A nanobody against a Helicobacter purine/pyrimidine phosphoribosyltransferase

Target, the Helicobacter purine/pyrimidine phosphoribosyltransferase: MRCFVCMAWSVKLLCRRCYADLAPRLQAHRLEDTPIYSFYVYDEVEFLLKSKYHLVGSRLLPLLALRVCGLLKPFLSKPLYALPIDDHIKRGYAHTAIIARALCTKSPCKPVYHKLRATKDVAYAGQSLAFREQNPKGFVFTGDPSLPYFVVDDILTTGTTLRQALKTLKATGAQVAFGVVLAKV

Starting nanobody, numbered sequentially rather than by an antibody scheme: QVQLQESGGGTVQPGGSLKLSCSAAPESMSSVISVGWFRQAPGQEREFVAGIYWSNGYSYYADSVKGRFTISRDNAMNAVYLQMNSVKAEDTAVYYCAANERLRGLRRPETYQYWGQGTQVTVSS

Co-folded model of the target and the binder:
């Protein structure tokens, strides 16, 4: 096949050069009192992350997430449950679930699917803060609040969606050790 | 190595259009990942305008030019173009074409290895 980025002949979706150029690097952030970890620079993976709605994107997201497992391992000295944030209520495809599954392939964690879901289809792009405050996504948590979690999303931008999801989890008494995103803007 | 030559600069009225070209020597683009347009106004830092993945044609833009500028490429001609529409006074700058052989910092000028000499664009009423 050909490399998705440079079109050189490749056995894999990314050739050796492009794969090496995208080596993940841990960066820590904080969203209120919750640590959030990211592993890629958005500008360098924007093309790949935007492909998440194509057939190729369903193979690229696991590729990026699997490389993170070694960097995530120090935070998993006690096993945790990976909790993907699902804010695409009208789609059968949950890209955050794919990321969570890949993260737990080589890490001591277990994914918990379809337990943290938005109930409203609200787009925040181009909207004011007042609009976002008056139009929350209505997250519900249907998982076991006694289990230790970390939340999973693909991109951290303003943090509005992640804050709403974390607020829902806190209100149910669920414990969230940290959040993981592939890239931060 | 990669040698880039810009052309198409000039004076244009506000709201007008201008098309910039960036040409590379034959066979010099084989290792290039992306081609970017950058611009520099007097007394300011060089800033990203638009970029395109050379092999697959995926394009990306600075927020200040989205909807007004279009980047495209012609692999057969080893050329990249910047169509500038609805130009504003703040678009006045020297425009540079640059090539990057790495999938790193695609919007940052310090990561691009090869640069053209620049072409002046002046938006005047």
């Amino acid at each position: 096949m050909r490399c998705f980025v440079c079109m050189a002949w490749s056995v894999k979706l990314l050739c050796r050069r492009c794969y090496a150029d995208l080596a993940p690097r841990l960066q820590a952030h904080r969203l209120e009192d919750t640590p959030i970890y990211s592993f890629y620079v958005y500008d360098e993976v924007e093309f790949l992350l935007k492909s998440k709605y194509h057939l190729v994107g369903s193979r690229l997201l696991p590729l990026l997430a699997l490389r993170v497992c070694g960097l995530l391992k120090p935070f998993l000295s006690k096993p945790l449950y990976a909790l993907p944030i699902d804010d695409h209520i009208k789609r059968g495809y949950a890209h955050t679930a794919i990321i969570a599954r890949a993260l737990c392939t080589k890490s001591p964690c277990k994914p918990v699917y379809h337990k943290l879901r938005a109930t409203k289809d609200v787009a925040y792009a181009g909207q004011s803060l007042a609009f976002r405050e008056q139009n929350p996504k209505g997250f519900v948590f249907t998982g076991d609040p006694s289990l230790p979690y970390f939340v999973v999303d693909d991109i951290l931008t303003t943090g509005t969606t992640l804050r709403q999801a974390l607020k829902t989890l806190k209100a149910t008494g669920a414990q969230v050790a940290f959040g993981v995103v592939l890239a931060k803007v | 190595q990669v040698q880039l030559q810009e052309s198409g600069g000039g004076t244009v009225q506000p709201g007008g259009s201008l098309k910039l070209s960036c040409s590379a020597a034959p066979e010099s683009m084989s290792s290039v990942i992306s081609v970017g347009w950058f611009r520099q106004a007097p007394g300011q830092e060089r800033e990203f305008v638009a970029g395109i993945y050379w092999s697959n044609g995926y394009s990306y833009y600075a927020d200040s030019v989205k909807g007004r500028f279009t980047i495209s490429r012609d692999n057969a001609m080893n050329a990249v173009y910047l169509q500038m529409n609805s130009v504003k006074a703040e678009d006045t700058a020297v425009y540079y074409c640059a090539a990057n052989e790495r999938l790193r910092g695609l919007r940052r000028p310090e990561t691009y290895q090869y640069w053209g000499q620049g072409t002046q664009v002046t938006v005047s009423s």

All structures and outcomes here come from computer prediction, with nothing measured in the lab.

The first mutant combines Tyr58Lys in the binder's CDR2 with Leu103Val in CDR3, and the calculation strongly disfavors it. Originally, Tyr58 lies against target Phe47 and hydrogen-bonds to target Lys50, while Leu103 nestles against target Val5, Asp21 and Leu22. The mutant cannot be placed reliably. Losing a ring and shortening a hydrophobic side chain could each contribute.

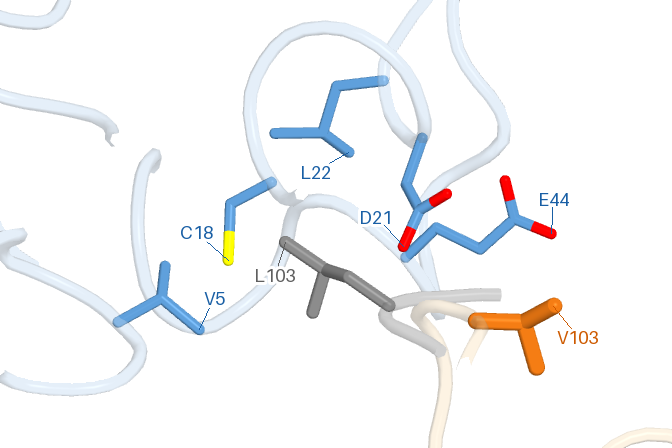
Leu103Val overlaid on the earlier pose near target Val5, Asp21 and Leu22, with the old side chain gray, the new one orange and target residues blue. Only one of the repeated predictions is pictured each time, with dashes for its possible hydrogen bonds; some don't hold up in repeat predictions, and the text doesn't count them.

Glu101Gln with Arg104Tyr, both in CDR3, is predicted to bind worse. Position 101 only grazes the target with either residue. Tyr104 retains the arginine's contact with target Glu44 but loses its hydrogen bond to the backbone of target Asp21. A neutral ring probably suits these acidic neighbors less well.

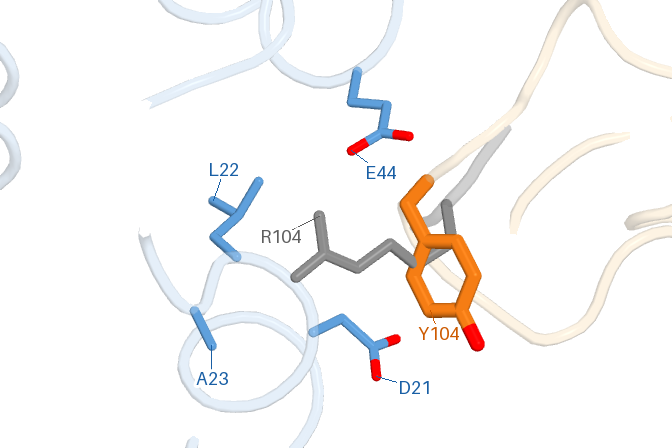
Arg104Tyr beside target Asp21 and Glu44.

Pairing Tyr58Gly with Leu106Asn in CDR3 is predicted to diminish binding sharply, and no dependable pose emerges. Leu106 only brushes target Asp43, so the likelier cause is glycine, which has no side chain to reach target Phe47 or Lys50.

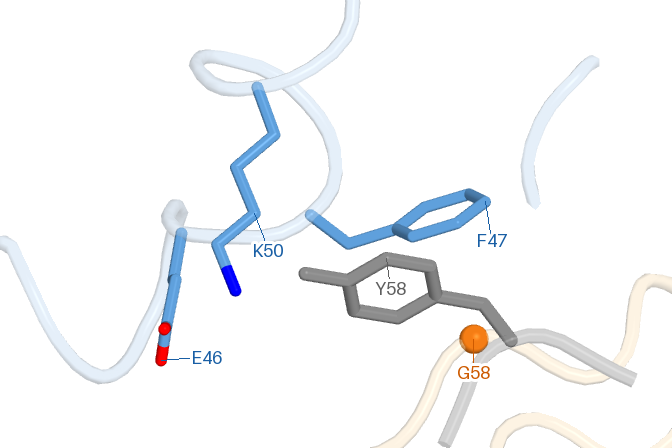
Tyr58Gly near target Phe47 and Lys50.

Ile33Leu in CDR1 with Arg107Lys in CDR3 leaves predicted binding about the same, so the starting design remains the current lead. Leu33 keeps target Arg17 but loses target Val5, and Lys107 keeps the salt bridge to target Asp43 but not to Glu46. New contacts, including a hydrogen bond from binder Tyr58 to target Glu46, may compensate.

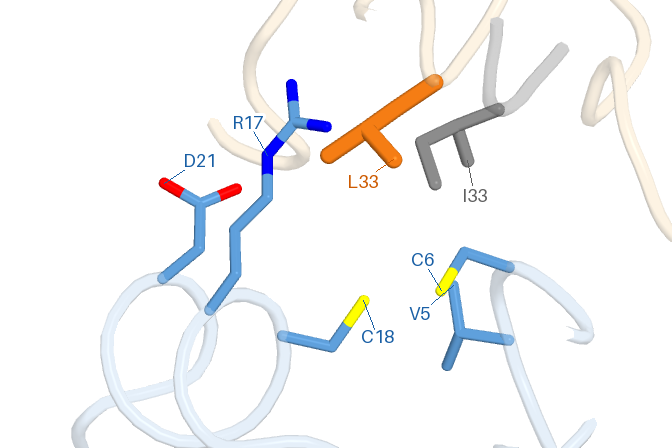
Ile33Leu near target Val5 and Arg17.

The calculation heavily disfavors Ile33Phe with Arg104Trp, for which it finds no trustworthy pose. Large rings may fit poorly where Ile33 meets target Val5 and Arg17, or where Arg104 meets target Asp21 and Glu44.

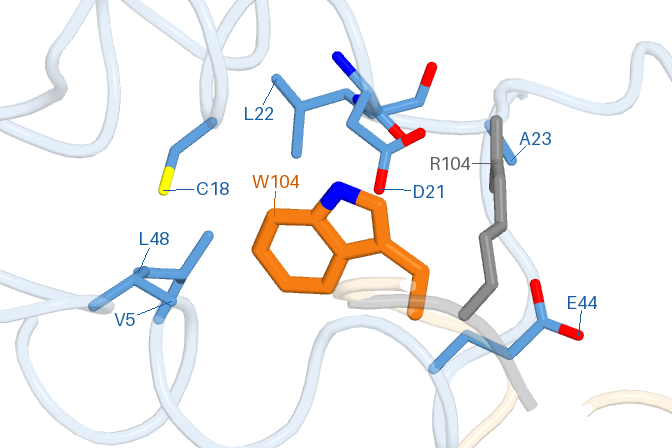
Arg104Trp among target Asp21, Leu22 and Glu44.

Ser31Asp in CDR1 with Leu103Glu is predicted to bind much worse. In the current lead, the backbone of Ser31 hydrogen-bonds to target Arg17, whereas the mutant's placement is uncertain. Glu103 would put a negative charge against hydrophobic target Val5 and Leu22 and next to target Asp21, a plausible mismatch.

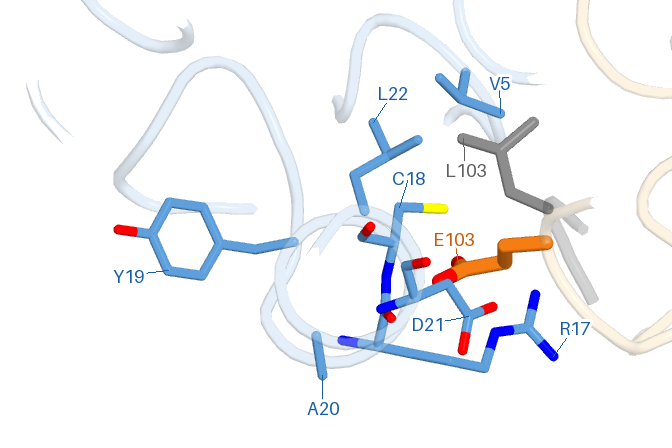
Leu103Glu overlaid on the earlier pose near target Val5, Asp21 and Leu22.

Ser31Arg with Thr111Ile in CDR3 is predicted to boost binding greatly, and this mutant becomes the current lead. The replacements' own contacts do not explain the gain: Arg31 sits near the like-charged target Arg17, and neither residue at 111 touches the target consistently. Elsewhere, binder Tyr58 gains target Phe4, Tyr60 gains target Glu46, and the Glu101 backbone bonds to target Arg17, while binder Ile33, Tyr53 and Asn56 give up some packing.

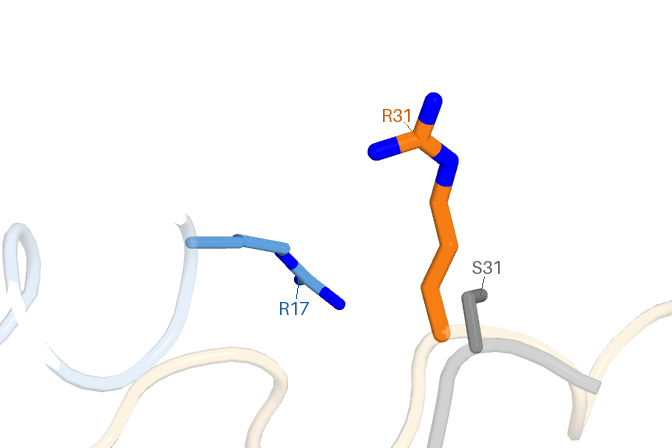
Ser31Arg beside target Arg17.

Tyr60Phe in CDR2 with Arg104His is disfavored relative to the new lead. Tyr60 rests on target Glu46 and Phe47, but without the hydroxyl the ring only skims Glu46. His104 still touches target Glu44 yet lacks the arginine's salt bridge and hydrogen bond to target Asp21, as might be expected of a shorter, mostly neutral side chain.

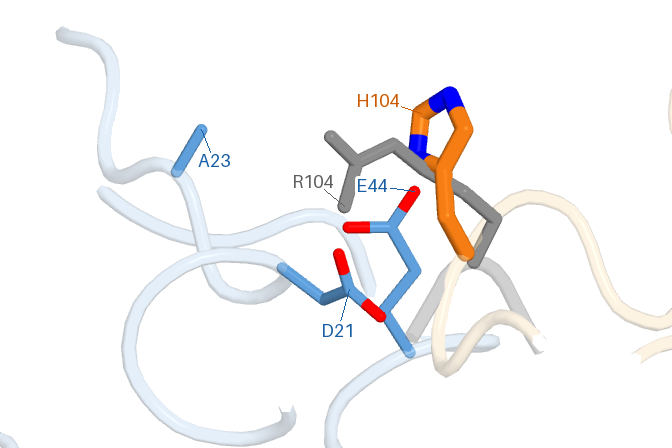
Arg104His near target Asp21 and Glu44.

Ser30Ala in CDR1 with Ser55Arg in CDR2 is favored by the calculation, and both are carried into the current lead. Position 30 has no stable target contact before or after. Arg55 lies against target Cys6 and Met7 as serine did, but drops the hydrogen bond to the Cys6 backbone. Its longer chain may cover that surface better, though the contacts leave the gain unexplained.

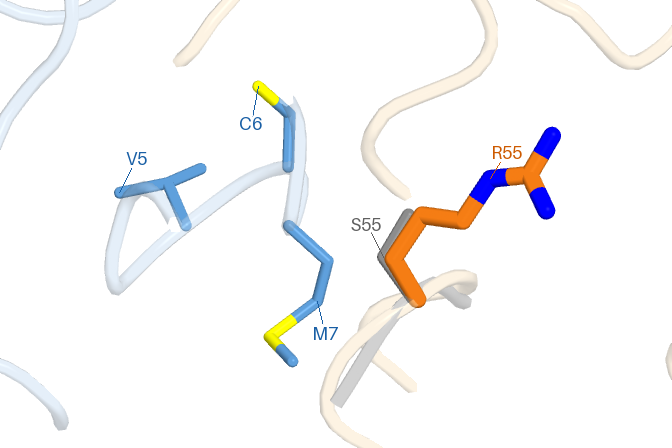
Ser55Arg beside target Cys6 and Met7.

Reverting with Arg55Ser while adding Leu103Val is predicted to diminish binding severely, leaving no convincing pose. Earlier leads dock well with Ser55, so suspicion falls on valine. It is probably too short to span target Val5, Asp21, Leu22 and Phe47 as Leu103 does.

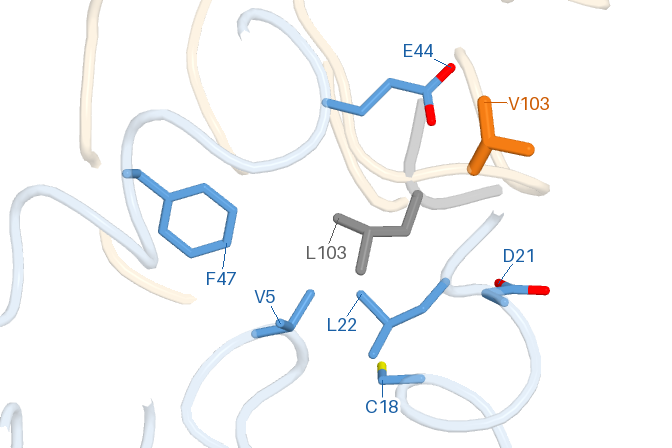
Leu103Val overlaid on the earlier pose near target Val5, Leu22 and Phe47.

The CDR3 mutant with Arg102Gln and Arg104Phe is predicted to bind far worse. Gln102 loses the salt bridge to target Asp21. Phe104 spreads over target Asp21, Leu22, Ala23, Tyr40, Glu44 and Val45, but gives up the hydrogen bond to the Asp21 backbone. Broader packing seems a poor exchange for two positive charges on this acidic surface.

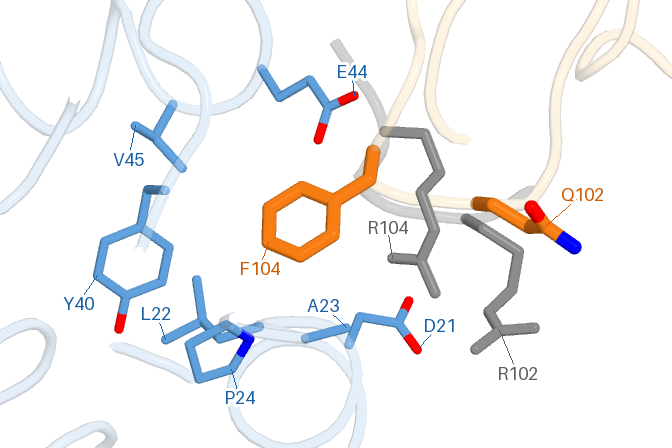
Arg104Phe and Arg102Gln around target Asp21, Leu22 and Glu44.

Leu103Tyr with Leu106Arg is strongly disfavored. Tyr103 reaches target Leu48 and hydrogen-bonds to the backbone of target Glu44, but leaves target Phe47. Arg106 adds a salt bridge to target Glu46. Meanwhile binder Ile33, Tyr58 and Tyr60 lose their packing on target Val5, Phe4 and Glu46, respectively, suggesting that the bulkier CDR3 displaces the other loops.

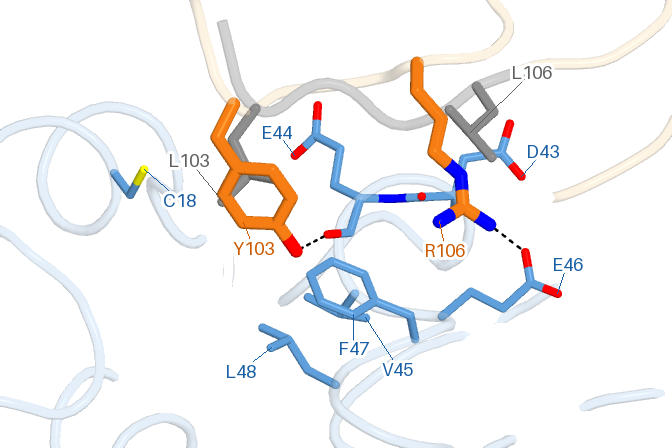
Leu103Tyr and Leu106Arg near target Glu44, Glu46, Phe47 and Leu48.

For Ile33Val with Gly105Arg in CDR3, the calculation predicts much worse binding and cannot settle on a pose. Valine shortens the side chain resting on target Val5. Gly105 passes lightly by target Asp43 and Glu44, where arginine offers a suitable charge but may lack room.

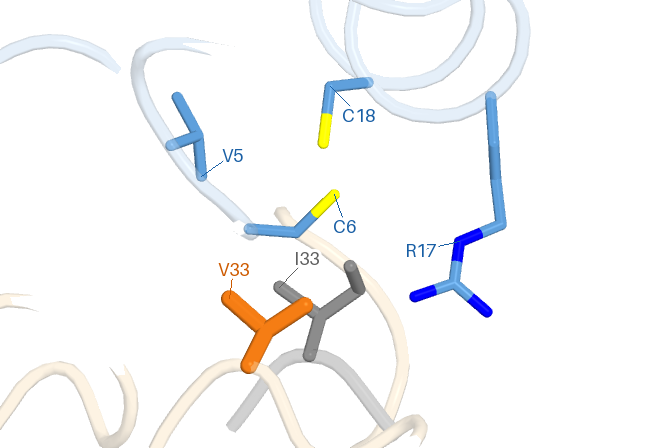
Ile33Val near target Val5 and Arg17.

Arg31Gln with Tyr53Asn in CDR2 is predicted to diminish binding markedly. Gln31 hydrogen-bonds to target Arg17 and removes the clash of like charges, while Asn53 trades packing on target Phe47 for a hydrogen bond to the backbone of target Val5. Binder Ile33, Arg55 and Tyr58 also lose packing. The missing ring may matter, although its effect cannot be separated from that of losing Arg31.

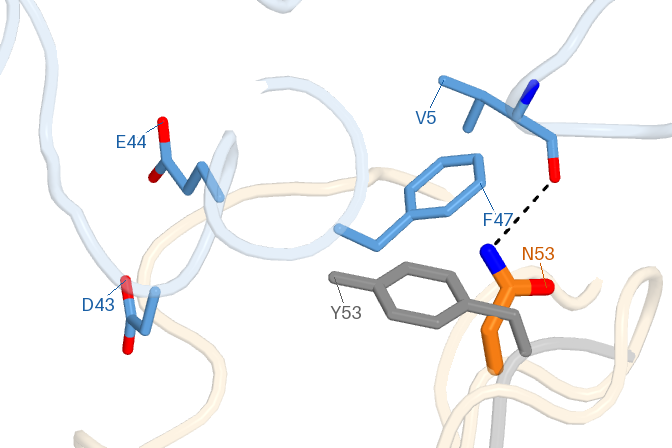
Tyr53Asn near target Val5 and Phe47.

Arg55Gly with Gly105Arg is also heavily disfavored. Gly55 scarcely reaches target Cys6 and Met7, which the arginine covered. Arg105 makes a backbone hydrogen bond to target Glu44 but brings its charge close to target Arg25. Binder Ile33, Tyr58 and Tyr60 again lose contacts, hinting at a shifted fit.

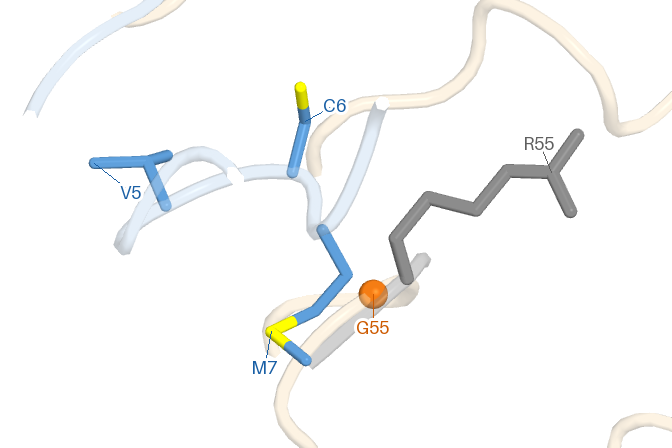
Arg55Gly beside target Cys6 and Met7.

The mutant carrying Tyr58Trp and Arg107Lys is predicted to bind far worse. Trp58 keeps target Phe4 and Phe47, but Lys107 holds only target Glu46 and loses target Asp43. Hydrogen bonds from binder Asn56 and Leu106 also disappear. Lysine seems unable to bridge both acids, yet it appeared earlier in a mutant with no net change, so the larger ring may be at least as responsible.

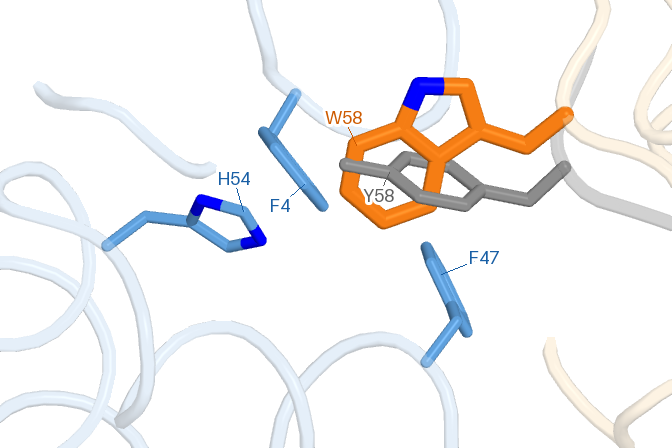
Tyr58Trp against target Phe4 and Phe47.

Tyr60Glu with Gly105Lys is predicted to diminish binding greatly, and the complex has no reliable arrangement. Glu60 would replace a ring lying on target Glu46 and Phe47 with a charge that Glu46 should repel. Lys105, like arginine, may crowd the space beside target Asp43 and Glu44.

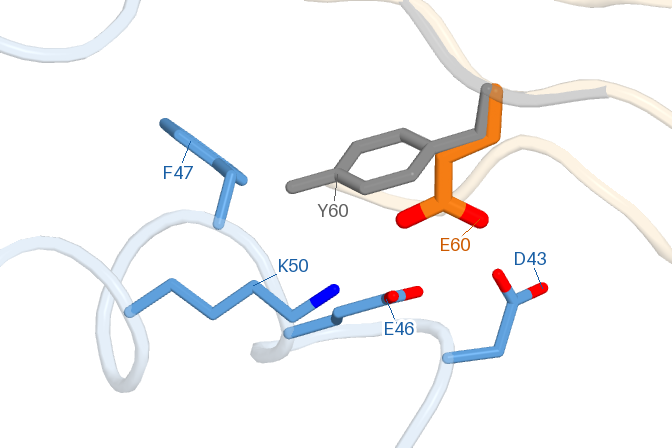
Tyr60Glu overlaid on the earlier pose near target Glu46 and Phe47.

The best design carries Ser30Ala, Ser31Arg, Ser55Arg and Thr111Ile. Its interface is modelled with confidence, and it is predicted to bind far better than the starting nanobody.

Final sequence: QVQLQESGGGTVQPGGSLKLSCSAAPESMARVISVGWFRQAPGQEREFVAGIYWRNGYSYYADSVKGRFTISRDNAMNAVYLQMNSVKAEDTAVYYCAANERLRGLRRPEIYQYWGQGTQVTVSS

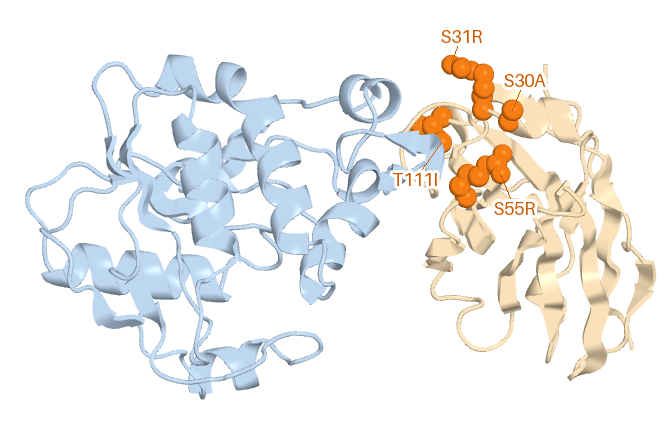
The final complex, with the target pale blue, the binder pale orange and side chains that differ from the start as orange spheres.

The predictions favor a binder that covers the target's hydrophobic patch and brings positive charge to the acids beside it. Since replacements come in pairs, preferences at single positions are inferences. On the hydrophobic side, binder Tyr53, Tyr58 and Tyr60 gather around target Phe47, with Tyr58 also reaching target Phe4. Binder Leu103 spans target Val5, Leu22 and Phe47, and a medium aliphatic residue such as Ile33 suits target Val5. Binder Arg55 covers target Cys6 and Met7, while Asn56 hydrogen-bonds to the neighboring target backbone.

On the acidic side, the calculation favors arginines in CDR3: Arg102 and Arg104 at target Asp21, Arg107 at target Asp43 and Glu46, and Arg108, never varied here, at target Asp43 and Glu44. Binder Arg31 and Ile111 are worth keeping together, although their predicted benefit has no clear structural explanation.

The predictions argue against replacing the three binder tyrosines, making position 103 smaller, larger or acidic, putting a ring at 104, or adding a long basic side chain at Gly105. Extra contacts at one position are a poor guide, since several disfavored mutants gain them while losing packing across the other loops.